# Mutations in a nanobody against GrpB

The target is glutamate-rich protein GrpB from Bacilli.

Target sequence: MTRKITVVPPQKSWAKQYEQEKIRLKEIFTRQIIDIHHIGSTAIKNCQSKPVIDILLVVKEIQSVDMHNQEMQKNGYECLGENGISGRRFFSKGGDNRSHHLHVFQEGNPEIHRHLLFRNFMNSHLEEAIAYSQLKVELANKFAYDAESYSVGKDEFIKNIDQKAQKWYDKIR

Starting nanobody, numbered sequentially along the chain: QLQLVESGGGLVQAGGSMRLSCAASRNIINYGMGWHRQAPGKQRELVAKIILDSPRYADSVKGRFTISRDNTKNTVYLQMNSLKVEDTAVYYCAAISVFTFELYWGQGTQVTVSS

Co-folded model of the target and the binder:
């Protein structure tokens, strides 16, 4: 079944959903966890998004994450390996009713900085958050049943934001 | 709380070399690390920083200074070559958390370059 892409206004429940899942993930990964963060559009104020909670999990050793795949599956996650980003472990919860994405990186991986910088930049730059929100609404209307085109339609904007965010980071040091 | 302690400063002749060290109280793998300096009557300025093994330098020190890190020893180094009188300053180690962006400073070490 092709799912309709739905982009909704920011929901206060998203922070609670993140916190609830964080507790479950801490029970699964235990002493491997270095840090855990709410990321992506649901962690950005003033930004409409699909209601999917993106979670960044930082672990000591990425190879050890694979030992938890069965427990992750028991908790409703599909284990997708690197899923296009080297050094990542990617998990998706909820199947066709997607509720969470989990991005796992080993400490020291530059993707950690990129994700956290993106979130922090967007939360510090209202006009960029609104522009991203408007783009996603337009893409959802144009590509309501075409998830690949929706995702690709965001890529140039995200790349531009990563560049602006890095410049901003260099200035606030 | 992350604590940073600089060492290796002192008096050196112009044209000479000196190596500064910054020992961290815990693992620095999740920190961007850097060196700043403050000359008398001047504002603190960036000298060098290293984020995920990518060093960057102020124009005034390029080719003369080298920043490096040893995560196994929780230590950051600043190798200073071809020292000039203008390099005289208190040198501070800095760390910025990858997770929180919180900034931590050492107490500083004096470097004095005499002609």
């Amino acid at each position: 079944m092709t799912r309709k892409i739905t982009v909704v206004p920011p929901q206060k429940s998203w922070a609670k959903q993140y916190e609830q899942e964080k507790i479950r993930l801490k029970e699964i990964f235990t002493r491997q966890i270095i840090d855990i963060h709410h990321i992506g559009s649901t962690a950005i104020k003033n930004c409409q998004s699909k209601p999917v909670i993106d979670i960044l999990l930082v672990v000591k050793e990425i190879q050890s994450v694979d030992m938890h795949n069965q427990e992750m599956q028991k908790n409703g996650y599909e284990c997708l390996g690197e899923n296009g980003i080297s050094g990542r472990r990617f998990f998706s919860k909820g199947g066709d009713n997607r509720s969470h994405h989990l991005h796992v990186f080993q400490e020291g991986n530059p993707e950690i900085h990129r994700h956290l910088l993106f979130r922090n930049f967007m939360n510090s730059h209202l006009e960029e958050a609104i522009a991203y929100s408007q783009l996603k609404v337009e893409l959802a209307n144009k590509f309501a049943y075409d998830a690949e085109s929706y995702s690709v339609g965001k890529d140039e904007f995200i790349k531009n934001i990563d560049q602006k965010a890095q410049k901003w980071y260099d200035k606030i040091r | 709380q992350l604590q940073l302690v600089e060492s290796g400063g002192g008096l050196v002749q112009a044209g000479g070399s000196m190596r500064l060290s910054c020992a961290a109280s815990r693992n620095i793998i999740n920190y961007g690390m850097g060196w700043h300096r403050q000359a008398p009557g001047k504002q603190r300025e960036l000298v060098a920083k290293i984020i995920l093994d990518s060093p960057r330098y102020a124009d005034s020190v390029k080719g003369r200074f080298t920043i490096s890190r040893d995560n196994t020893k929780n230590t950051v180094y600043l190798q200073m070559n071809s020292l000039k009188v203008e390099d005289t300053a208190v040198y501070y180690c800095a760390a910025i958390s990858v997770f929180t962006f919180e900034l931590y400073w050492g107490q500083g070490t004096q470097v004095t370059v005499s002609s």

All structures and binding effects described here come from computation rather than measurement.

## Candidate 1: p.Asn27Asp

Asn27, in the nanobody's CDR1, only grazes target Lys60. With aspartate in its place, predicted binding is essentially unchanged, and the starting design remains the template, the best design so far on which each candidate is built. The new carboxylate lies near the similarly charged target Glu107, but any repulsion seems to cost little at this peripheral position.

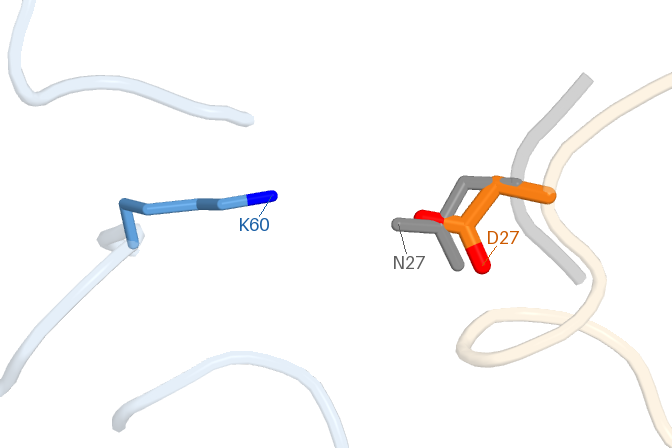
p.Asn27Asp beside target Lys60, with the old side chain in gray, the new one in orange and the target in blue. Throughout, dashed lines are the polar contacts of just the one model drawn; the description keeps to bonds found in a majority of the models.

## Candidate 2: p.Asn30Arg + p.Arg56Tyr

Asn30 in CDR1 hydrogen-bonds to target Glu107, while Arg56 in CDR2 forms a salt bridge with target Asp170. Changing both makes predicted binding much weaker, so neither mutation is kept. The complex cannot be modelled reliably. Extra bulk at position 30 or lost charge at position 56 could be responsible, and this pair cannot separate them.

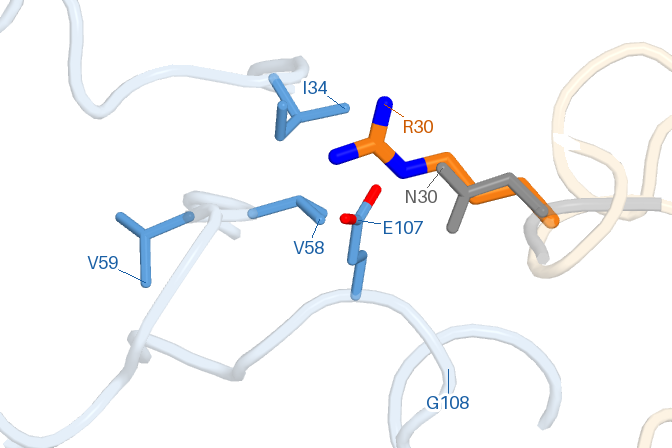
p.Asn30Arg, overlaid on the template's pose, near target Ile34, Val58, Glu107 and Gly108.

## Candidate 3: p.Phe101Leu

The ring of Phe101 in CDR3 rests against target Leu117, Asn120 and Tyr169. Leucine gives far weaker predicted binding, and phenylalanine stays. No dependable binding geometry emerges. Leucine is also hydrophobic, so this helical patch probably needs the size or flat face of an aromatic ring.

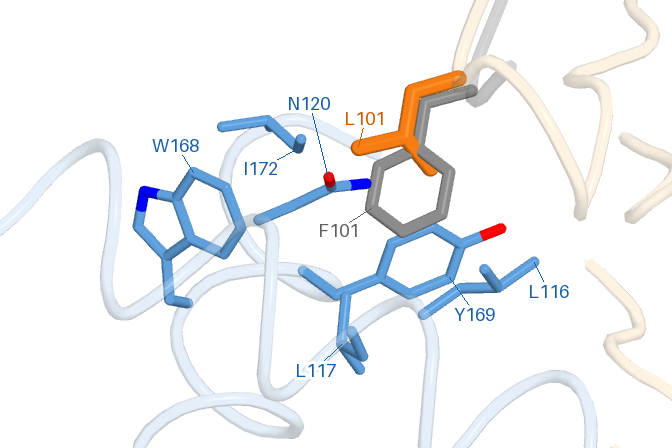
p.Phe101Leu among target Leu117, Asn120, Trp168 and Tyr169.

## Candidate 4: p.Phe99Val

Phe99, also in CDR3, lies against the target's strand residues Ile34, Asp35, His37 and Val58, and against helical Ile112. Predicted binding becomes much weaker with valine, which is set aside.

Of those partners, Val99 keeps only His37, and it adds a backbone hydrogen bond with target Asn120 as the nanobody shifts. Binder Asn30 switches from target Glu107 to Asp35, and binder Lys49 loses its salt bridge to target Asp170. Valine is probably too small to hold the original arrangement.

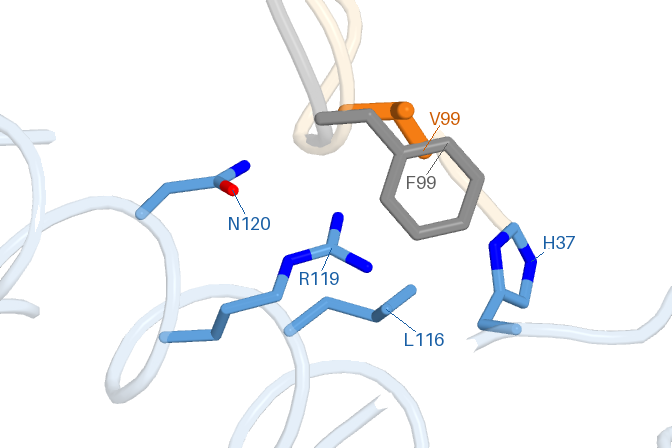
p.Phe99Val, with the template overlaid on the candidate's pose, near target His37, Leu116, Arg119 and Asn120.

## Candidate 5: p.Ile29Asn

Ile29 in CDR1 leans on a target loop at Glu107 and Gly108. The asparagine candidate is predicted to bind much more weakly, leaving the template unchanged. Its placement on the target is uncertain. The two side chains are roughly similar in size, which suggests that nonpolar character matters here, since an amide is costly to remove from water without hydrogen-bond partners.

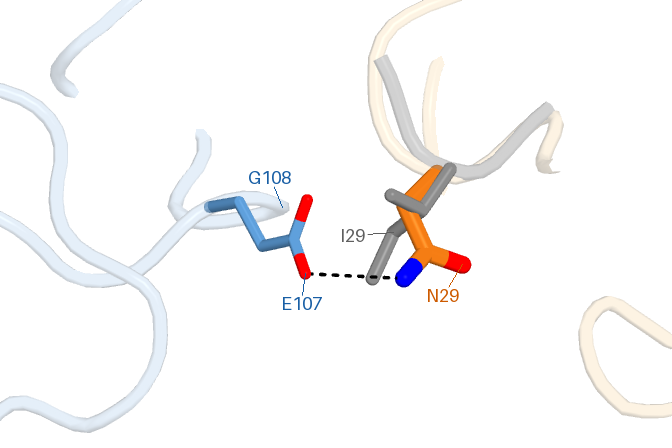
p.Ile29Asn next to target Glu107 and Gly108.

## Candidate 6: p.Phe101Trp

This mutation enlarges the CDR3 ring that meets target Leu117, Asn120 and Tyr169. Predicted binding is stronger, and the candidate becomes the template.

Trp101 keeps those partners, extends to target Trp168 and Ile172, and makes a backbone hydrogen bond with target Arg173. The indole likely covers the helical surface more completely. That reading fits the order at this position, with tryptophan ahead of phenylalanine and leucine far behind.

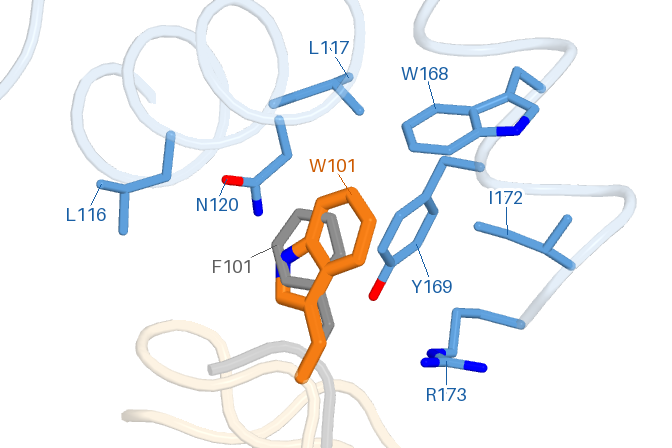
p.Phe101Trp with target Leu117, Asn120, Trp168, Tyr169, Ile172 and Arg173.

## Candidate 7: p.Phe99Thr

In the new template, binder Phe99 contacts target Ile34, Asp35, Val58 and Ile112. Threonine leaves predicted binding far weaker and is not adopted. There is no trustworthy model of its contacts. Threonine is short and branched like valine, and more polar, so it presumably cannot cover this largely nonpolar patch either.

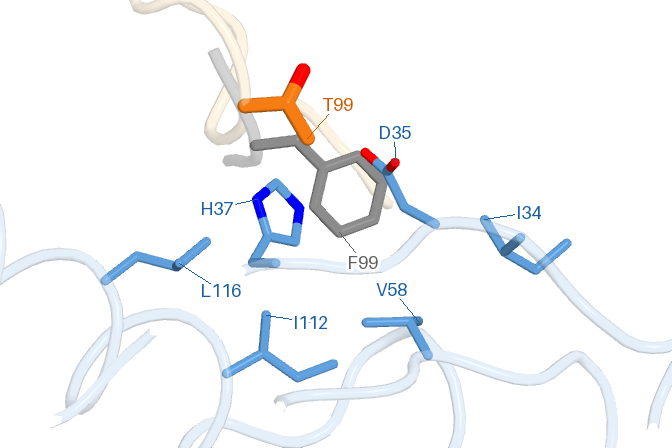
p.Phe99Thr, overlaid on the template's pose, near target Ile34, Asp35, Val58 and Ile112.

## Candidate 8: p.Leu52Tyr

Leu52 in CDR2 sits against target Gly108 and Pro110. Tyrosine brings stronger predicted binding and joins Trp101 in the template.

Tyr52 retains both contacts, reaches target Asn109 and His113, and hydrogen-bonds to the backbone of Asn109. Loops often leave backbone groups exposed, so this site may prefer a partly polar side chain to pure hydrocarbon. The structure alone does not show which of the new contacts, if any, is needed.

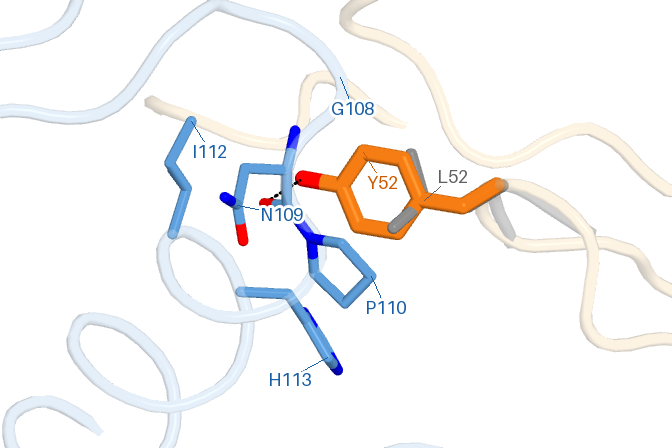
p.Leu52Tyr alongside target Gly108, Asn109, Pro110 and His113.

## Candidate 9: p.Tyr52Thr

Binder Tyr52 spans target Gly108, Asn109, Pro110 and His113, with its hydrogen bond to the loop backbone. Predicted binding holds about level with threonine, and the template keeps tyrosine.

Thr52 touches only target Pro110, so the contacts do not explain the tie. The hydroxyl shared by tyrosine and threonine may suit the surroundings, while the large ring appears dispensable.

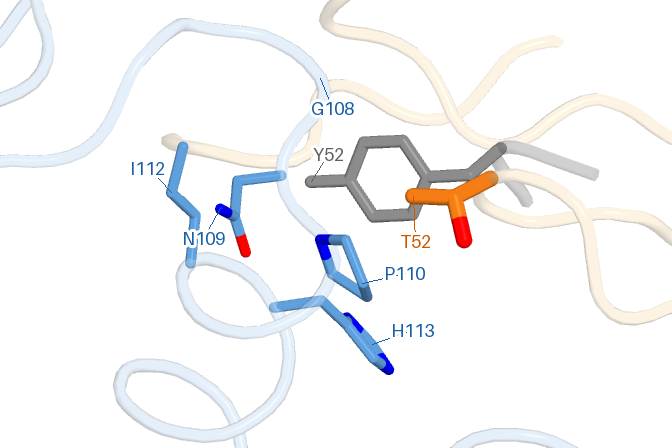
p.Tyr52Thr alongside target Gly108, Asn109, Pro110 and His113.

## Candidate 10: p.Val98Asn

Val98 in CDR3 makes only glancing contact with target Ile112, His113 and Leu116. Asparagine weakens predicted binding, so valine is retained.

Asn98 just brushes target Leu116, and binder Ile51 loses its contact with target His113. Valine may therefore act indirectly, supporting neighbouring nonpolar packing that an amide disturbs.

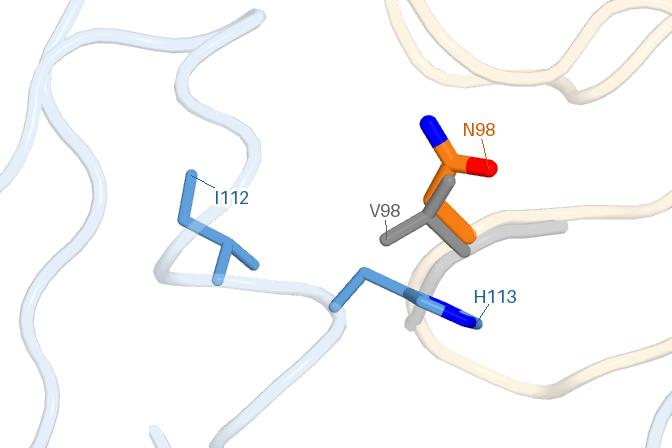
p.Val98Asn near target Ile112 and His113.

## Candidate 11: p.Ile96Leu

Ile96 in CDR3 rests on target Arg173. Moving its branch point to give leucine makes little difference to predicted binding, and the template stands.

Leu96 touches target Tyr169 as well as Arg173, but binder Trp101 loses its contact with target Ile172 and its backbone hydrogen bond with Arg173. The local gain and the neighbouring losses may cancel.

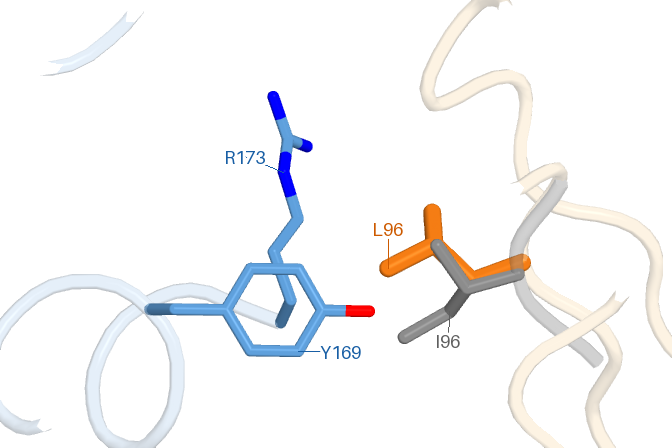
p.Ile96Leu beside target Tyr169 and Arg173.

## Candidate 12: p.Asn30Arg

Binder Asn30, the hydrogen-bond partner of target Glu107, now changes on its own. The result is much weaker predicted binding, and asparagine stays.

Arg30 forms a salt bridge with target Glu107 and touches target Ile34, contacts that look favorable and do not account for the loss. Confining and desolvating a long, charged side chain may cost more than they return. This mutation could be enough to explain candidate 2, which leaves the effect of p.Arg56Tyr unknown.

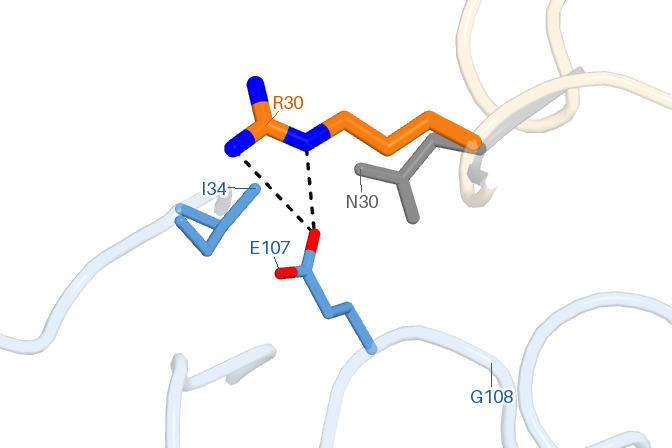
p.Asn30Arg with target Ile34, Glu107 and Gly108.

## Candidate 13: p.Arg56Lys + p.Phe99Asp

Binder Arg56 lies against target Asp170 in a salt bridge, and binder Phe99 covers the patch around target Ile34, Val58 and Ile112. Predicted binding is far weaker for the double mutant, which is dropped.

The nanobody adopts a different pose, in which Lys56 has no lasting target contact. Asp99 touches target Leu80, hydrogen-bonds to target Asn83, and makes backbone hydrogen bonds with target Arg3 and Arg98. A carboxylate probably suits the original patch poorly, although neither mutation's effect is isolated.

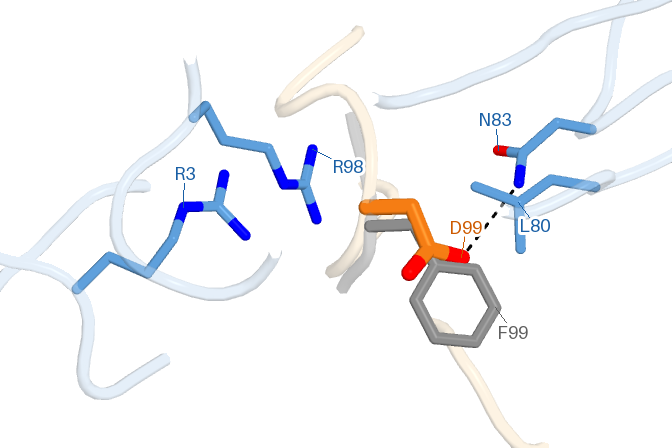
p.Phe99Asp, with the template overlaid on the candidate's pose, near target Arg3, Leu80, Asn83 and Arg98.

## Candidate 14: p.Phe99Arg

The target surface under binder Phe99 includes acidic Asp35 alongside Ile34, His37, Val58 and Ile112. Arginine sharply weakens predicted binding, and the template keeps phenylalanine. The modelling settles on no reliable pose. Length and a charge complementary to Asp35 apparently cannot replace a broad, nonpolar ring.

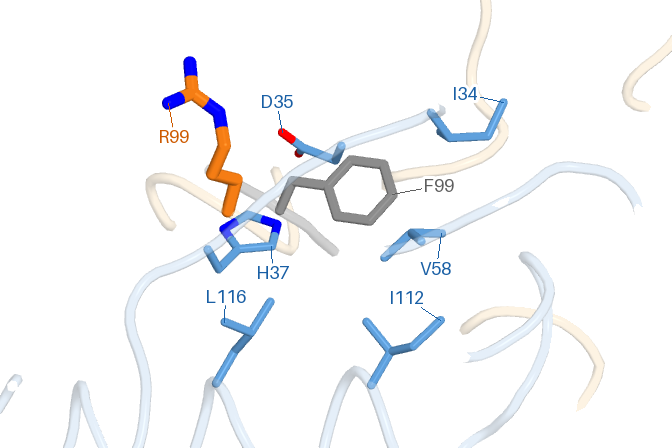
p.Phe99Arg among target Ile34, Asp35, His37, Val58 and Ile112.

## Candidate 15: p.Ile51Leu + p.Ile96Val

Ile51 in CDR2 contacts target His113, and Ile96 in CDR3 contacts target Arg173. Together these mutations yield stronger predicted binding, and both enter the template.

Leu51 and Val96 keep the same partners, while binder Lys49 gains packing against target Asp170. Subtle changes in shape may let the surfaces settle together better, but the contacts offer little explanation and neither mutation can be credited alone.

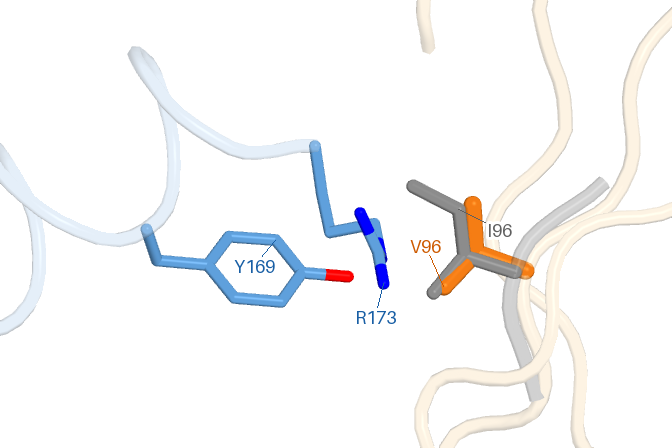
p.Ile96Val beside target Tyr169 and Arg173.

## The resulting design: p.Ile51Leu + p.Leu52Tyr + p.Ile96Val + p.Phe101Trp

Candidate 15 ranks highest in the series, with a confidently modelled interface and much stronger predicted binding than the starting nanobody.

Its sequence: QLQLVESGGGLVQAGGSMRLSCAASRNIINYGMGWHRQAPGKQRELVAKILYDSPRYADSVKGRFTISRDNTKNTVYLQMNSLKVEDTAVYYCAAVSVFTWELYWGQGTQVTVSS

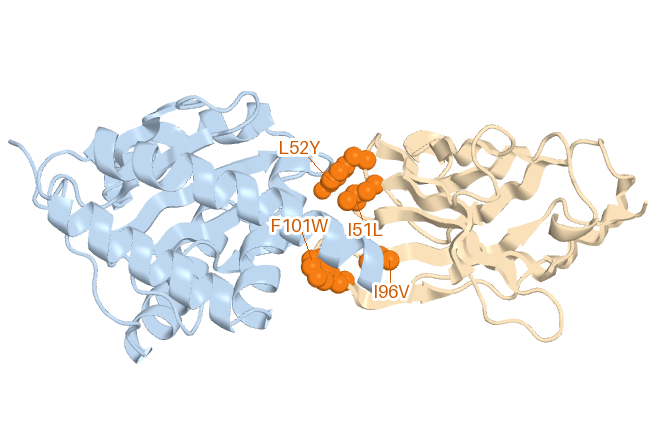
The whole final complex, with GrpB in pale blue, the nanobody in pale orange and side chains that differ from the start as orange spheres.

## What GrpB wants from a binder

The predictions favor two aromatic anchors in CDR3. Phenylalanine at position 99 covers target Ile34, Val58 and Ile112, and tryptophan at position 101 spans the helical surface around target Leu117, Trp168 and Tyr169. In CDR1, they favor nonpolar Ile29 against the target loop and compact, neutral Asn30 hydrogen-bonded to target Glu107.

Around these, the models prefer aliphatic residues at binder positions 51, 96 and 98, with Leu51 and Val96 favored as a pair. Position 52 accepts tyrosine or threonine about equally. Binder Lys49 and Arg56 both form salt bridges with target Asp170, so their positive charges seem worth keeping, although neither is tested alone.

The predictions argue against small or charged residues at binder position 99, loss of the ring at 101, polar amides at 29 or 98, and arginine at 30, even though it offers a salt bridge.